Scientist: The target is the transcriptional repressor NrdR from Chlamydia caviae: MQCPFCNHGELKVIDSRNAPEANAIKRRRECLNCGQRFTTFETVELTLQVLKRDGRYENFQESKLINGLNAASSHTRIGQDQVHAIASNVKSELLGKQNREISTKEIGELVMKYLKKADMIAYIRFACVYRRFKDVGELMEVLLSATPDMEK

The starting minibinder is: SRAAEIERRADRIEREYDARFGPTDAIDRIIGVALAAAAESRDARLRRIGEVLFAQHAHDKATYEPRDGRVPDATPGQLRAHREFLRVVLA

Computed backbone of the complex, before any changes:
């Protein structure tokens, strides 16, 4: 955090109080360079933890979801707006869960739900990229679940 | 032998796909070849899926541009599953 008046990085806290109505800590700060005083609010930011396939954890990043959707939608009719809409819907569903830890599998299943409605090729491509089929049965399952509309 | 015939058909489908679409990422190739093979299946449901989705795939590649996004390489397991899929579908 830098002073908003002179950009100096060394600040001292001269008072701290709870702001329960905002679920925050209100702090009065003084810049050690220019002596100016200002107020900051510290709030809670909730993040999702993603369990990767290799067992590591990382914070959920919407940008990584967008990158995966772009890779899956390459050479398809899915446009940029639809990619962002799917990512927003997936993020909203994940944040609506009470569990703050999610797996790559859970994320993938939600993405596949939205892609299946949008475009079958993108759906299959995403399944190949993000689920990394291990055997024939898994690949066959994806293809059979992508059955084209036979009524038309 | 019938197994040898199936292997030759799978090889032909891969060659024809590569000749038509040129260099492409491994996942795109796996999908396109799998759909082309499904279109040659004795199973009517798989054949219908392959015919419709391969036609869409081919049309889309001619119509829409690539998107920015990293496509990972196919894993050894995916390559094995892909080849076995061709054998099952063409049987």
């Amino acid at each position: 955090m830098q002073c908003p008046f002179c950009n100096h990085g060394e600040l001292k806290v001269i008072d701290s109080r709870n702001a329960p109505e905002a679920n925050a800590i209100k702090r009065r700060r003084e810049c050690l360079n220019c002596g100016q005083r200002f107020t900051t609010f510290e709030t809670v930011e909730l993040t999702l933890q993603v369990l990767k396939r290799d067992g590591r954890y990382e914070n959920f990043q919407e940008s990584k979801l967008i990158n995966g959707l772009n890779a899956a939608s390459s050479h398809t009719r899915i446009g940029q707006d639809q990619v962002h809409a799917i990512a927003s819907n997936v993020k909203s569903e994940l944040l609506g869960k009470q569990n703050r830890e999610i797996s790559t599998k859970e994320i993938g299943e939600l993405v596949m739900k939205y892609l299946k409605k949008a475009d079958m090729i993108a759906y299959i491509r995403f399944a190949c990229v993000y689920r990394r089929f291990k055997d024939v049965g898994e690949l066959m399952e994806v293809l059979l679940s992508a059955t084209p509309d036979m009524e038309k | 032998s019938r197994a040898a015939e199936i292997e030759r058909r799978a090889d032909r489908i891969e060659r024809e796909y590569d000749a038509r679409f040129g260099p492409t990422d491994a996942i795109d190739r796996i999908i396109g070849v799998a759909l082309a093979a499904a279109a040659e299946s004795r199973d009517a449901r798989l054949r219908r899926i392959g015919e419709v989705l391969f036609a869409q795939h081919a049309h889309d590649k001619a119509t829409y541009e690539p998107r920015d996004g990293r496509v990972p390489d196919a894993t050894p397991g995916q390559l094995r599953a892909h080849r076995e899929f061709l054998r099952v579908v063409l049987a």

Where do they meet?

Colleague: The binder's helices cover a largely hydrophobic target surface from Met120 to Leu144, while a long binder loop follows target Asn70 to Gly79. All structures and outcomes here come from comparing computed predictions, and none is measured.

Scientist: Call the best design so far the template. Does G69D compromise predicted binding relative to it?

Colleague: No, it matches it. The loop glycine only grazes the target, whereas aspartate rests against target Asn70 and Ala71 and hydrogen-bonds to the latter's backbone. Binder Asp25 loses its salt bridge to target Arg125, perhaps offsetting that. The template stays.

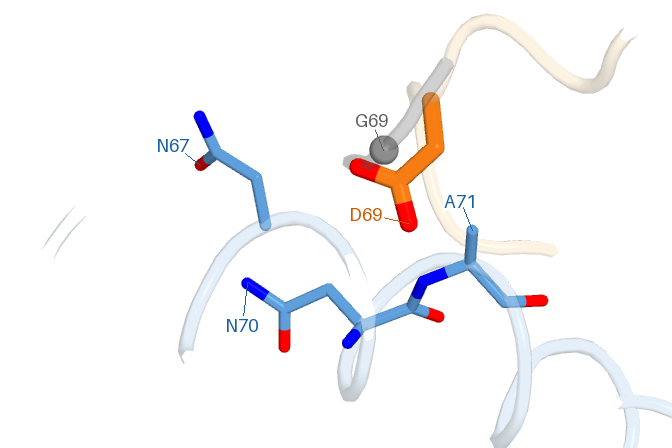
G69D, with the old residue gray, the new orange, and target Asn67, Asn70 and Ala71 blue. The close-ups each come from a single predicted structure, whose polar contacts are dashed; the text follows the consensus of the predictions, so the two can differ.

Scientist: Is the D25Y+L53I+F85N variant predicted to bind less well?

Colleague: Yes, far less well, and the pose shifts. Binder Tyr25 gives up the salt bridge, though Ile53 gains packing. Binder Phe85 lay against target Leu139, Met140 and Leu143, while asparagine bonds to backbone elsewhere. Losing that hydrophobic anchor is a plausible cause, but it isn't isolated.

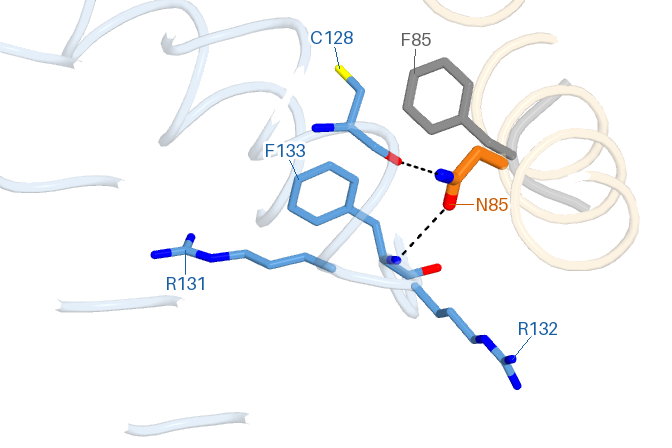
F85N, with the old binder laid onto the new pose, near target Cys128 and Phe133.

Scientist: Label F85I as a predicted gain, loss or neutral.

Colleague: Loss. Isoleucine on the binder's fourth helix keeps target Leu139 and Met140 and adds Val136, but misses Leu143. Hydrophobicity alone seems insufficient without the ring's reach.

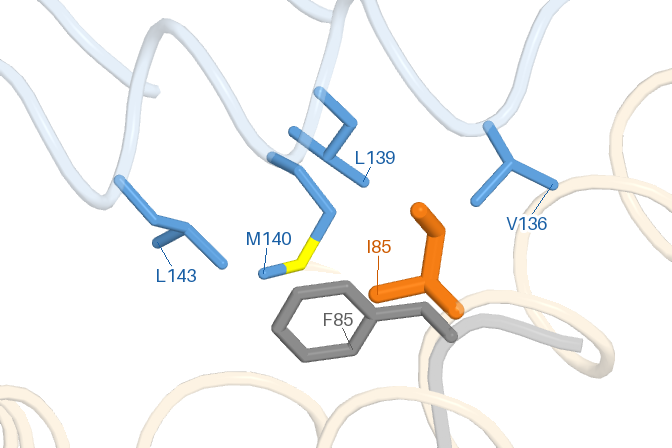
F85I beside target Val136, Leu139, Met140 and Leu143.

Scientist: Is A3D+I27V+Y64A harmful or helpful to the modelled complex?

Colleague: Harmful. Binder position 3 makes no steady contact, and Val27 still meets target Val129. In the loop, Ala64 loses tyrosine's packing against target Arg77 and its backbone hydrogen bond to His75. Any of the three edits could contribute.

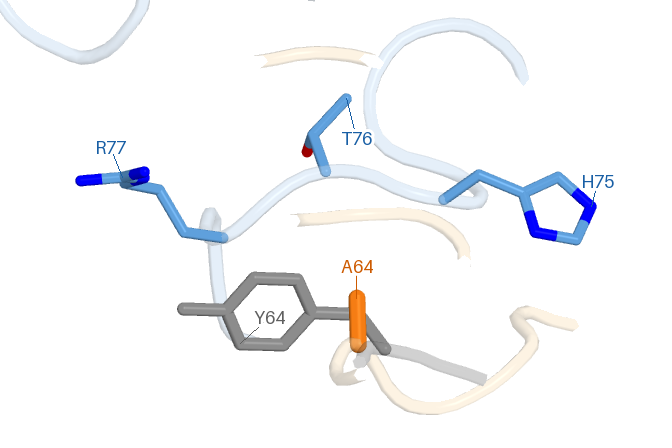
Y64A beside target His75, Thr76 and Arg77.

Scientist: What's your verdict on D68S for predicted binding: help, hindrance or neither?

Colleague: Neither, really. This loop position loses a backbone hydrogen bond to target Asn70, while binder Arg70 gains one to target Asn67, possibly compensating.

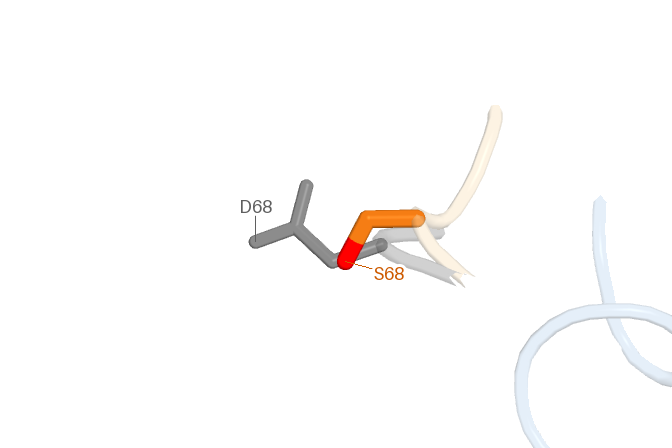
D68S, with no target residue near enough to draw.

Scientist: Does K61Y+E65H+R67S+Q78W compromise computed binding?

Colleague: Yes, it does. Binder positions 61 and 65 still hold target His75. Ser67 loses arginine's hydrogen bonds to target Ser73 and the Ile78 backbone, though it gains one to Asn70. Binder Trp78 trades a bond to the target's Cys128 backbone for more packing. The lost polar contacts may be the cost.

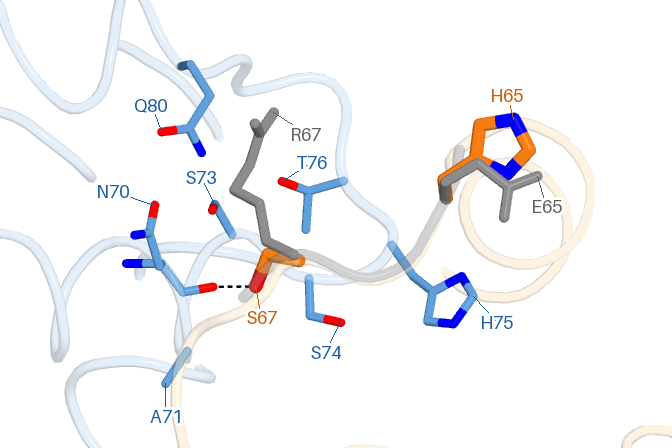
R67S and E65H near target Asn70, Ser73, Ser74 and His75.

Scientist: Is Y64A alone expected to bind less well?

Colleague: No, about as well, although alanine keeps only target His75, releasing Thr76 and Arg77. The earlier loss therefore probably involved A3D, I27V or the combination.

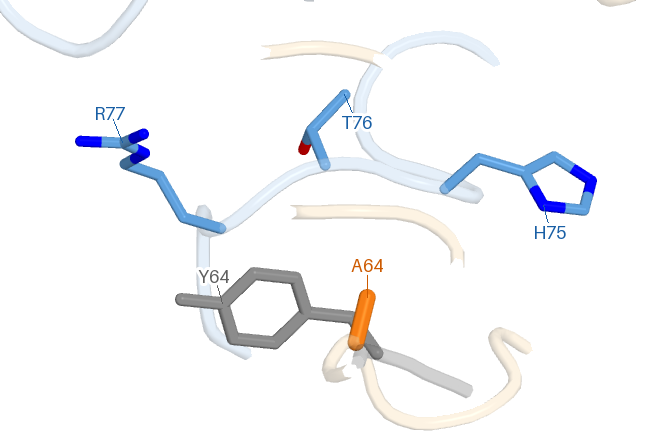
Y64A alone, facing target His75, Thr76 and Arg77.

Scientist: How would you label A34S+I49L+G69D+V71L: gain, loss or neutral?

Colleague: A predicted gain, and it becomes the template. On the binder's third helix, Leu49 keeps target Leu144 and exchanges Pro148 for Met150. In its loop, Leu71 reaches target Arg125 as well as Ala71, and Asp69 meets target Asn70 and Ala71. Binder Ser34 makes only glancing contact. Since G69D alone was neutral, better leucine packing is plausible, but no edit can take sole credit.

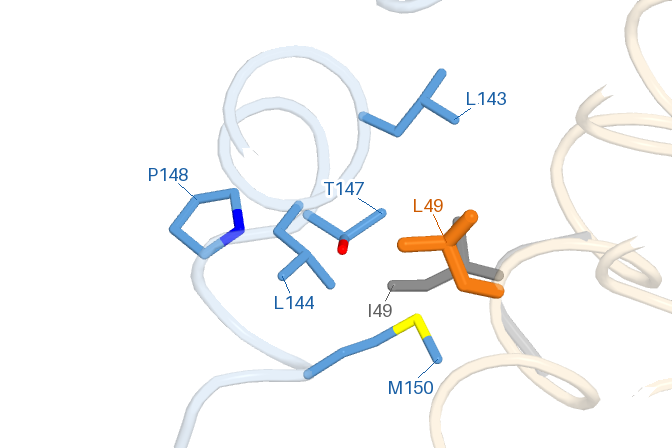
I49L near target Leu144, Pro148 and Met150.

Scientist: Is L53Y harmful or helpful in the prediction?

Colleague: Slightly helpful, so it joins the template. Tyrosine on the third helix retains leucine's contact with target Met120, extends to Ala146 and Pro148, and hydrogen-bonds to the Ala146 backbone. Its length and polar tip may suit this edge.

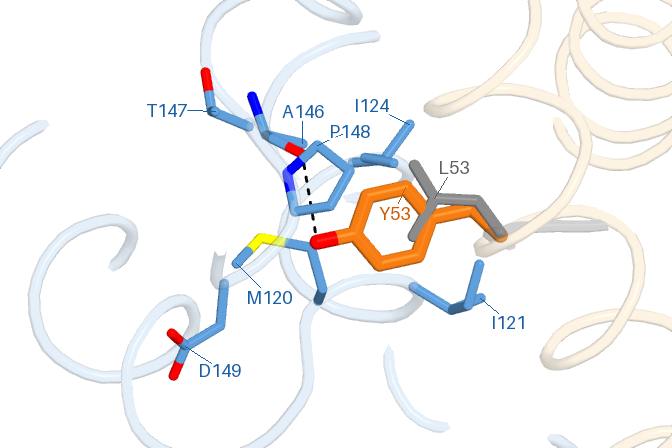
L53Y beside target Met120, Ala146 and Pro148.

Scientist: Your verdict on I31V+R45L+R67L+F85V?

Colleague: A large hindrance to predicted binding. Binder Val31 loses target Cys128, and Leu45 loses target Leu144. Binder Leu67 cannot make arginine's side-chain hydrogen bonds, and Val85 falls short of target Leu143. Those last two echo earlier losses, though their shares are unknown.

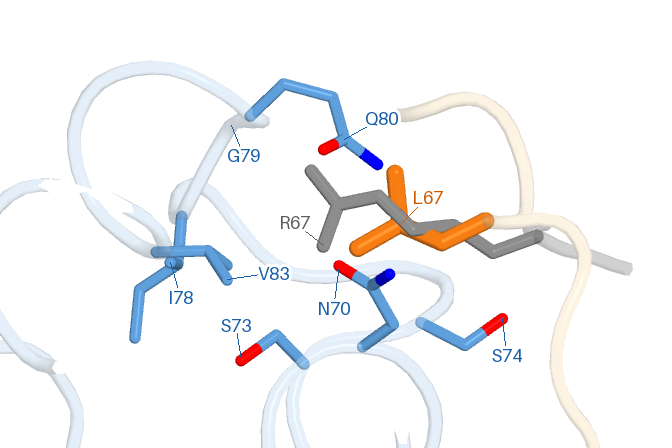
R67L near target Asn70, Ser73, Ser74 and Gln80.

Scientist: Does V88W compromise modelled binding?

Colleague: Yes. Valine on the fourth helix sits against target Val136, whereas tryptophan meets Met140 instead, and binder Tyr53 loses its hold on target Ala146. The bulk may disturb the surrounding fit.

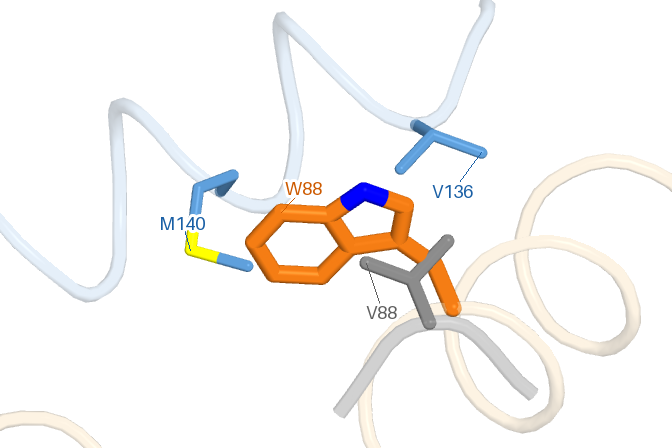
V88W beside target Val136 and Met140.

Scientist: Should we expect D60L+K61W+P72M to bind less well?

Colleague: Yes, less well. Binder Leu60 removes a like charge near target Asp119, and Met72 broadens the loop's packing. However, binder Trp61 scarcely meets target His75, where lysine packed, and Tyr53 loses contacts. Giving up proline's rigidity might also matter.

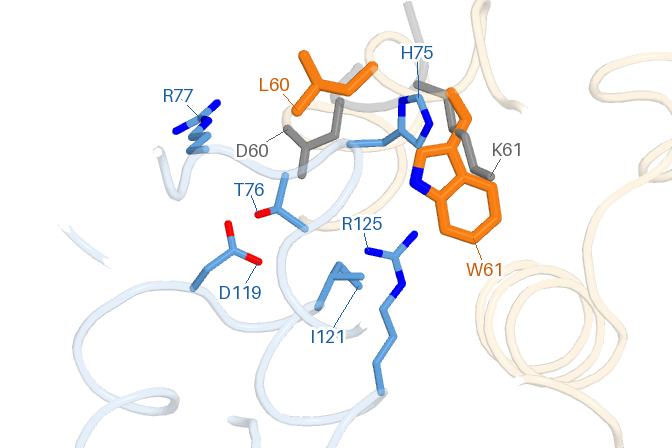
D60L and K61W near target His75, Thr76, Asp119 and Arg125.

Scientist: Gain, loss or neutral for L49I+P66A+D69A?

Colleague: Neutral, as computed. Binder Ile49 keeps target Leu144, Ala66 keeps target His75, and Ala69 keeps target Asn70 and Ala71. These contacts apparently tolerate different side chains.

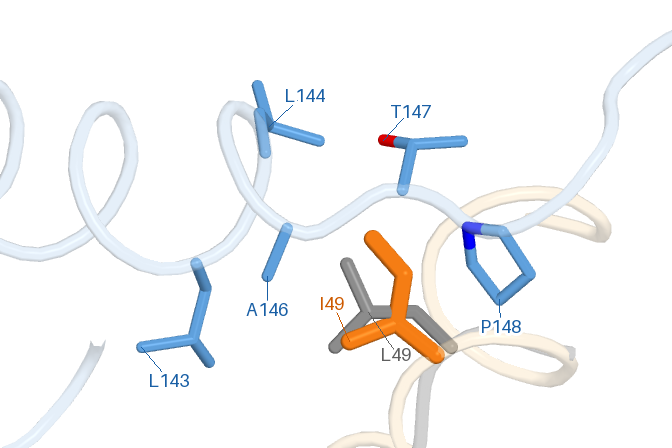
L49I near target Leu143, Leu144 and Thr147.

Scientist: Does H57Y harm or help the predicted complex?

Colleague: Neither, so the template stands. Tyrosine on the third helix settles against target Ile121, which histidine only brushed, but binder Val88 loses target Val136. An added contact need not bring a net benefit.

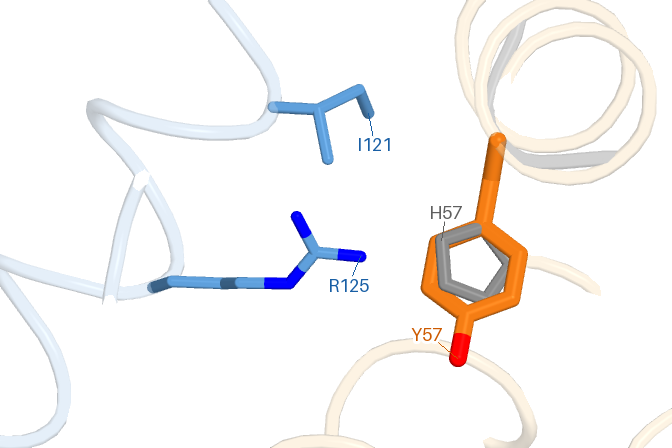
H57Y beside target Ile121 and Arg125.

Scientist: Would you call L46I+Q56I+D69T+P72W a help or a hindrance?

Colleague: A large predicted hindrance. Binder Ile46 nearly loses target Met140, Ile56 forfeits glutamine's hydrogen bond to target Asp119, and Thr69 releases target Asn70. Binder Trp72 spreads from target Val129 onto Ala71, Phe126 and their neighbours, seemingly without making up for those losses.

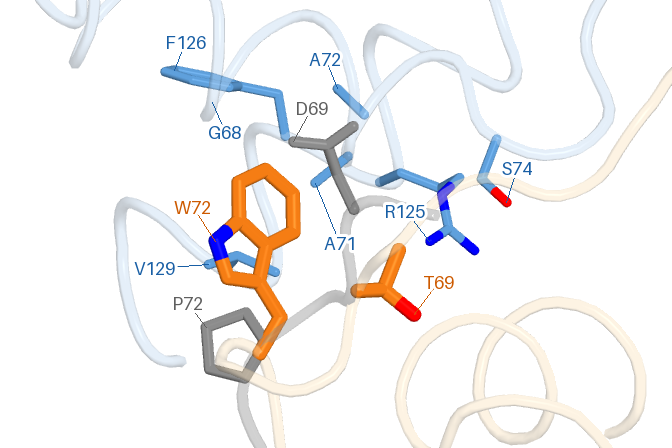
P72W and D69T near target Ala71, Ala72, Phe126 and Val129.

Scientist: Does I31V+Y53L+H57Y compromise predicted binding?

Colleague: No, it's a slight improvement and becomes the template. On the binder's second helix, Val31 keeps target Ile124 and Arg125 but drops Cys128. Binder Leu53 retains only target Met120, while Tyr57 gains target Ile121. The contacts don't readily explain this, since H57Y alone was neutral and Y53L reverses a slight gain.

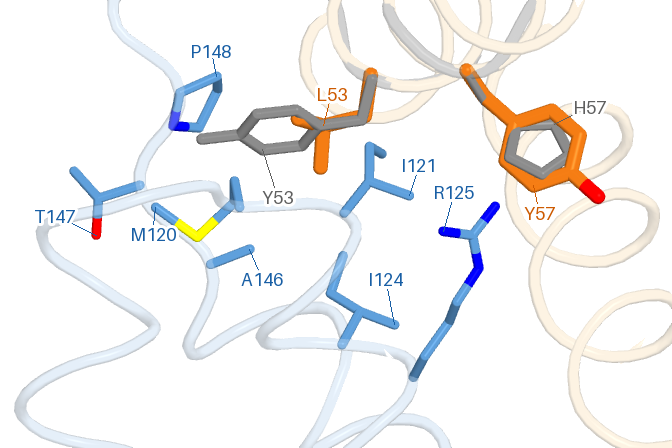
Y53L and H57Y near target Met120, Ile121 and Ala146.

Scientist: Is V52R+K61R+Y64L+H82L predicted to bind less well?

Colleague: No, just as well. Binder Arg61 adds a hydrogen bond to target His75, and Leu64 preserves tyrosine's contacts, again suggesting that ring is dispensable. Binder positions 52 and 82 remain marginal.

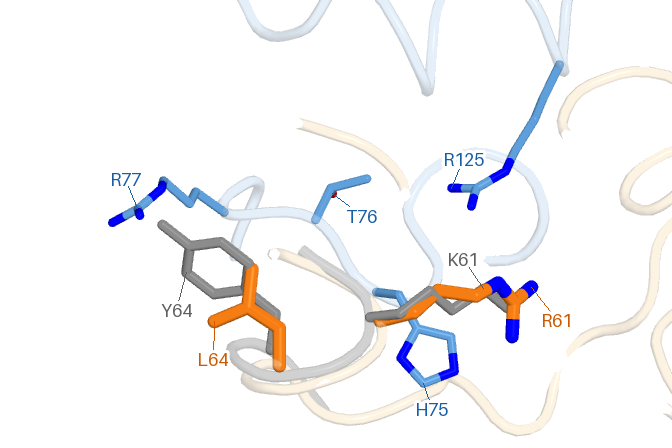
Y64L and K61R near target His75, Thr76, Arg77 and Arg125.

Scientist: Label V89L as gain, loss or neutral.

Colleague: Neutral in the prediction. Valine on the fourth helix only skims target Met140, and leucine does little more with Met140 and Leu143, so the position seems peripheral.

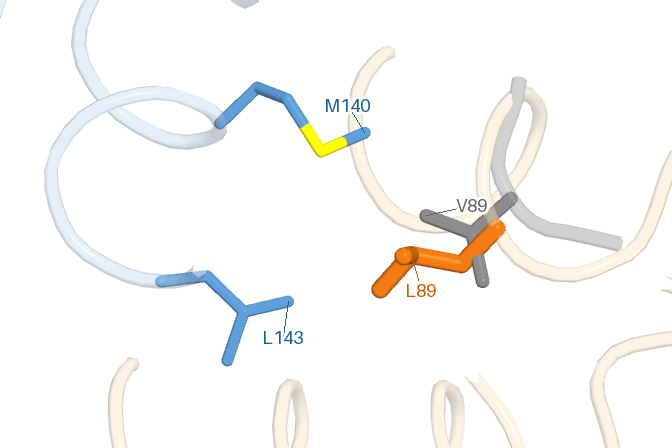
V89L near target Met140 and Leu143.

Scientist: Which design comes out best overall?

Colleague: The template carrying I31V+A34S+I49L+H57Y+G69D+V71L, which has a confidently modelled interface and is predicted to bind far better than the start: SRAAEIERRADRIEREYDARFGPTDAIDRIVGVSLAAAAESRDARLRRLGEVLFAQYAHDKATYEPRDDRLPDATPGQLRAHREFLRVVLA

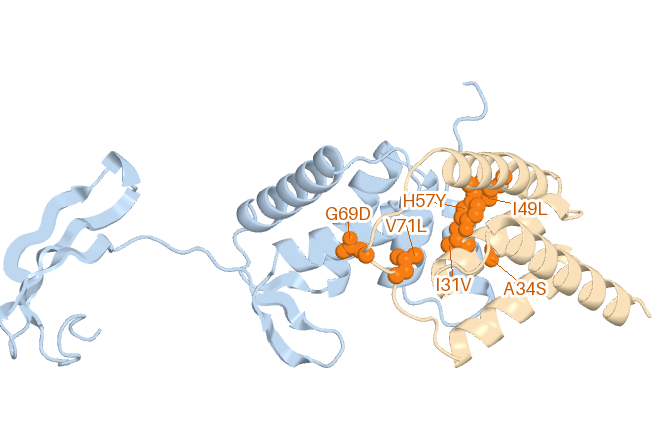
The final complex, with the target pale blue, the binder pale orange and side chains differing from the start as orange spheres.

Scientist: So what does this target want from a binder?

Colleague: The predictions favor hydrophobic packing bordered by well-placed polar contacts. The clearest cases are on the binder's fourth helix: aromatic Phe85 reaching target Leu139, Met140 and Leu143, and compact Val88 against target Val136. The best design also puts aliphatic side chains at binder positions 31, 46, 49 and 71, and pairs binder Asp28 with target Arg125.

They also appear to favor binder Arg67 bonding to target Ser73 and Ile78, binder Gln56 bonding to target Asp119, and proline at binder position 72, though that evidence comes from combined edits. Binder positions 64, 66, 68, 69 and 89 look tolerant. What they disfavor is shrinking position 85, putting a bulky ring at 88 and, less certainly, trading those hydrogen bonds for hydrophobic bulk.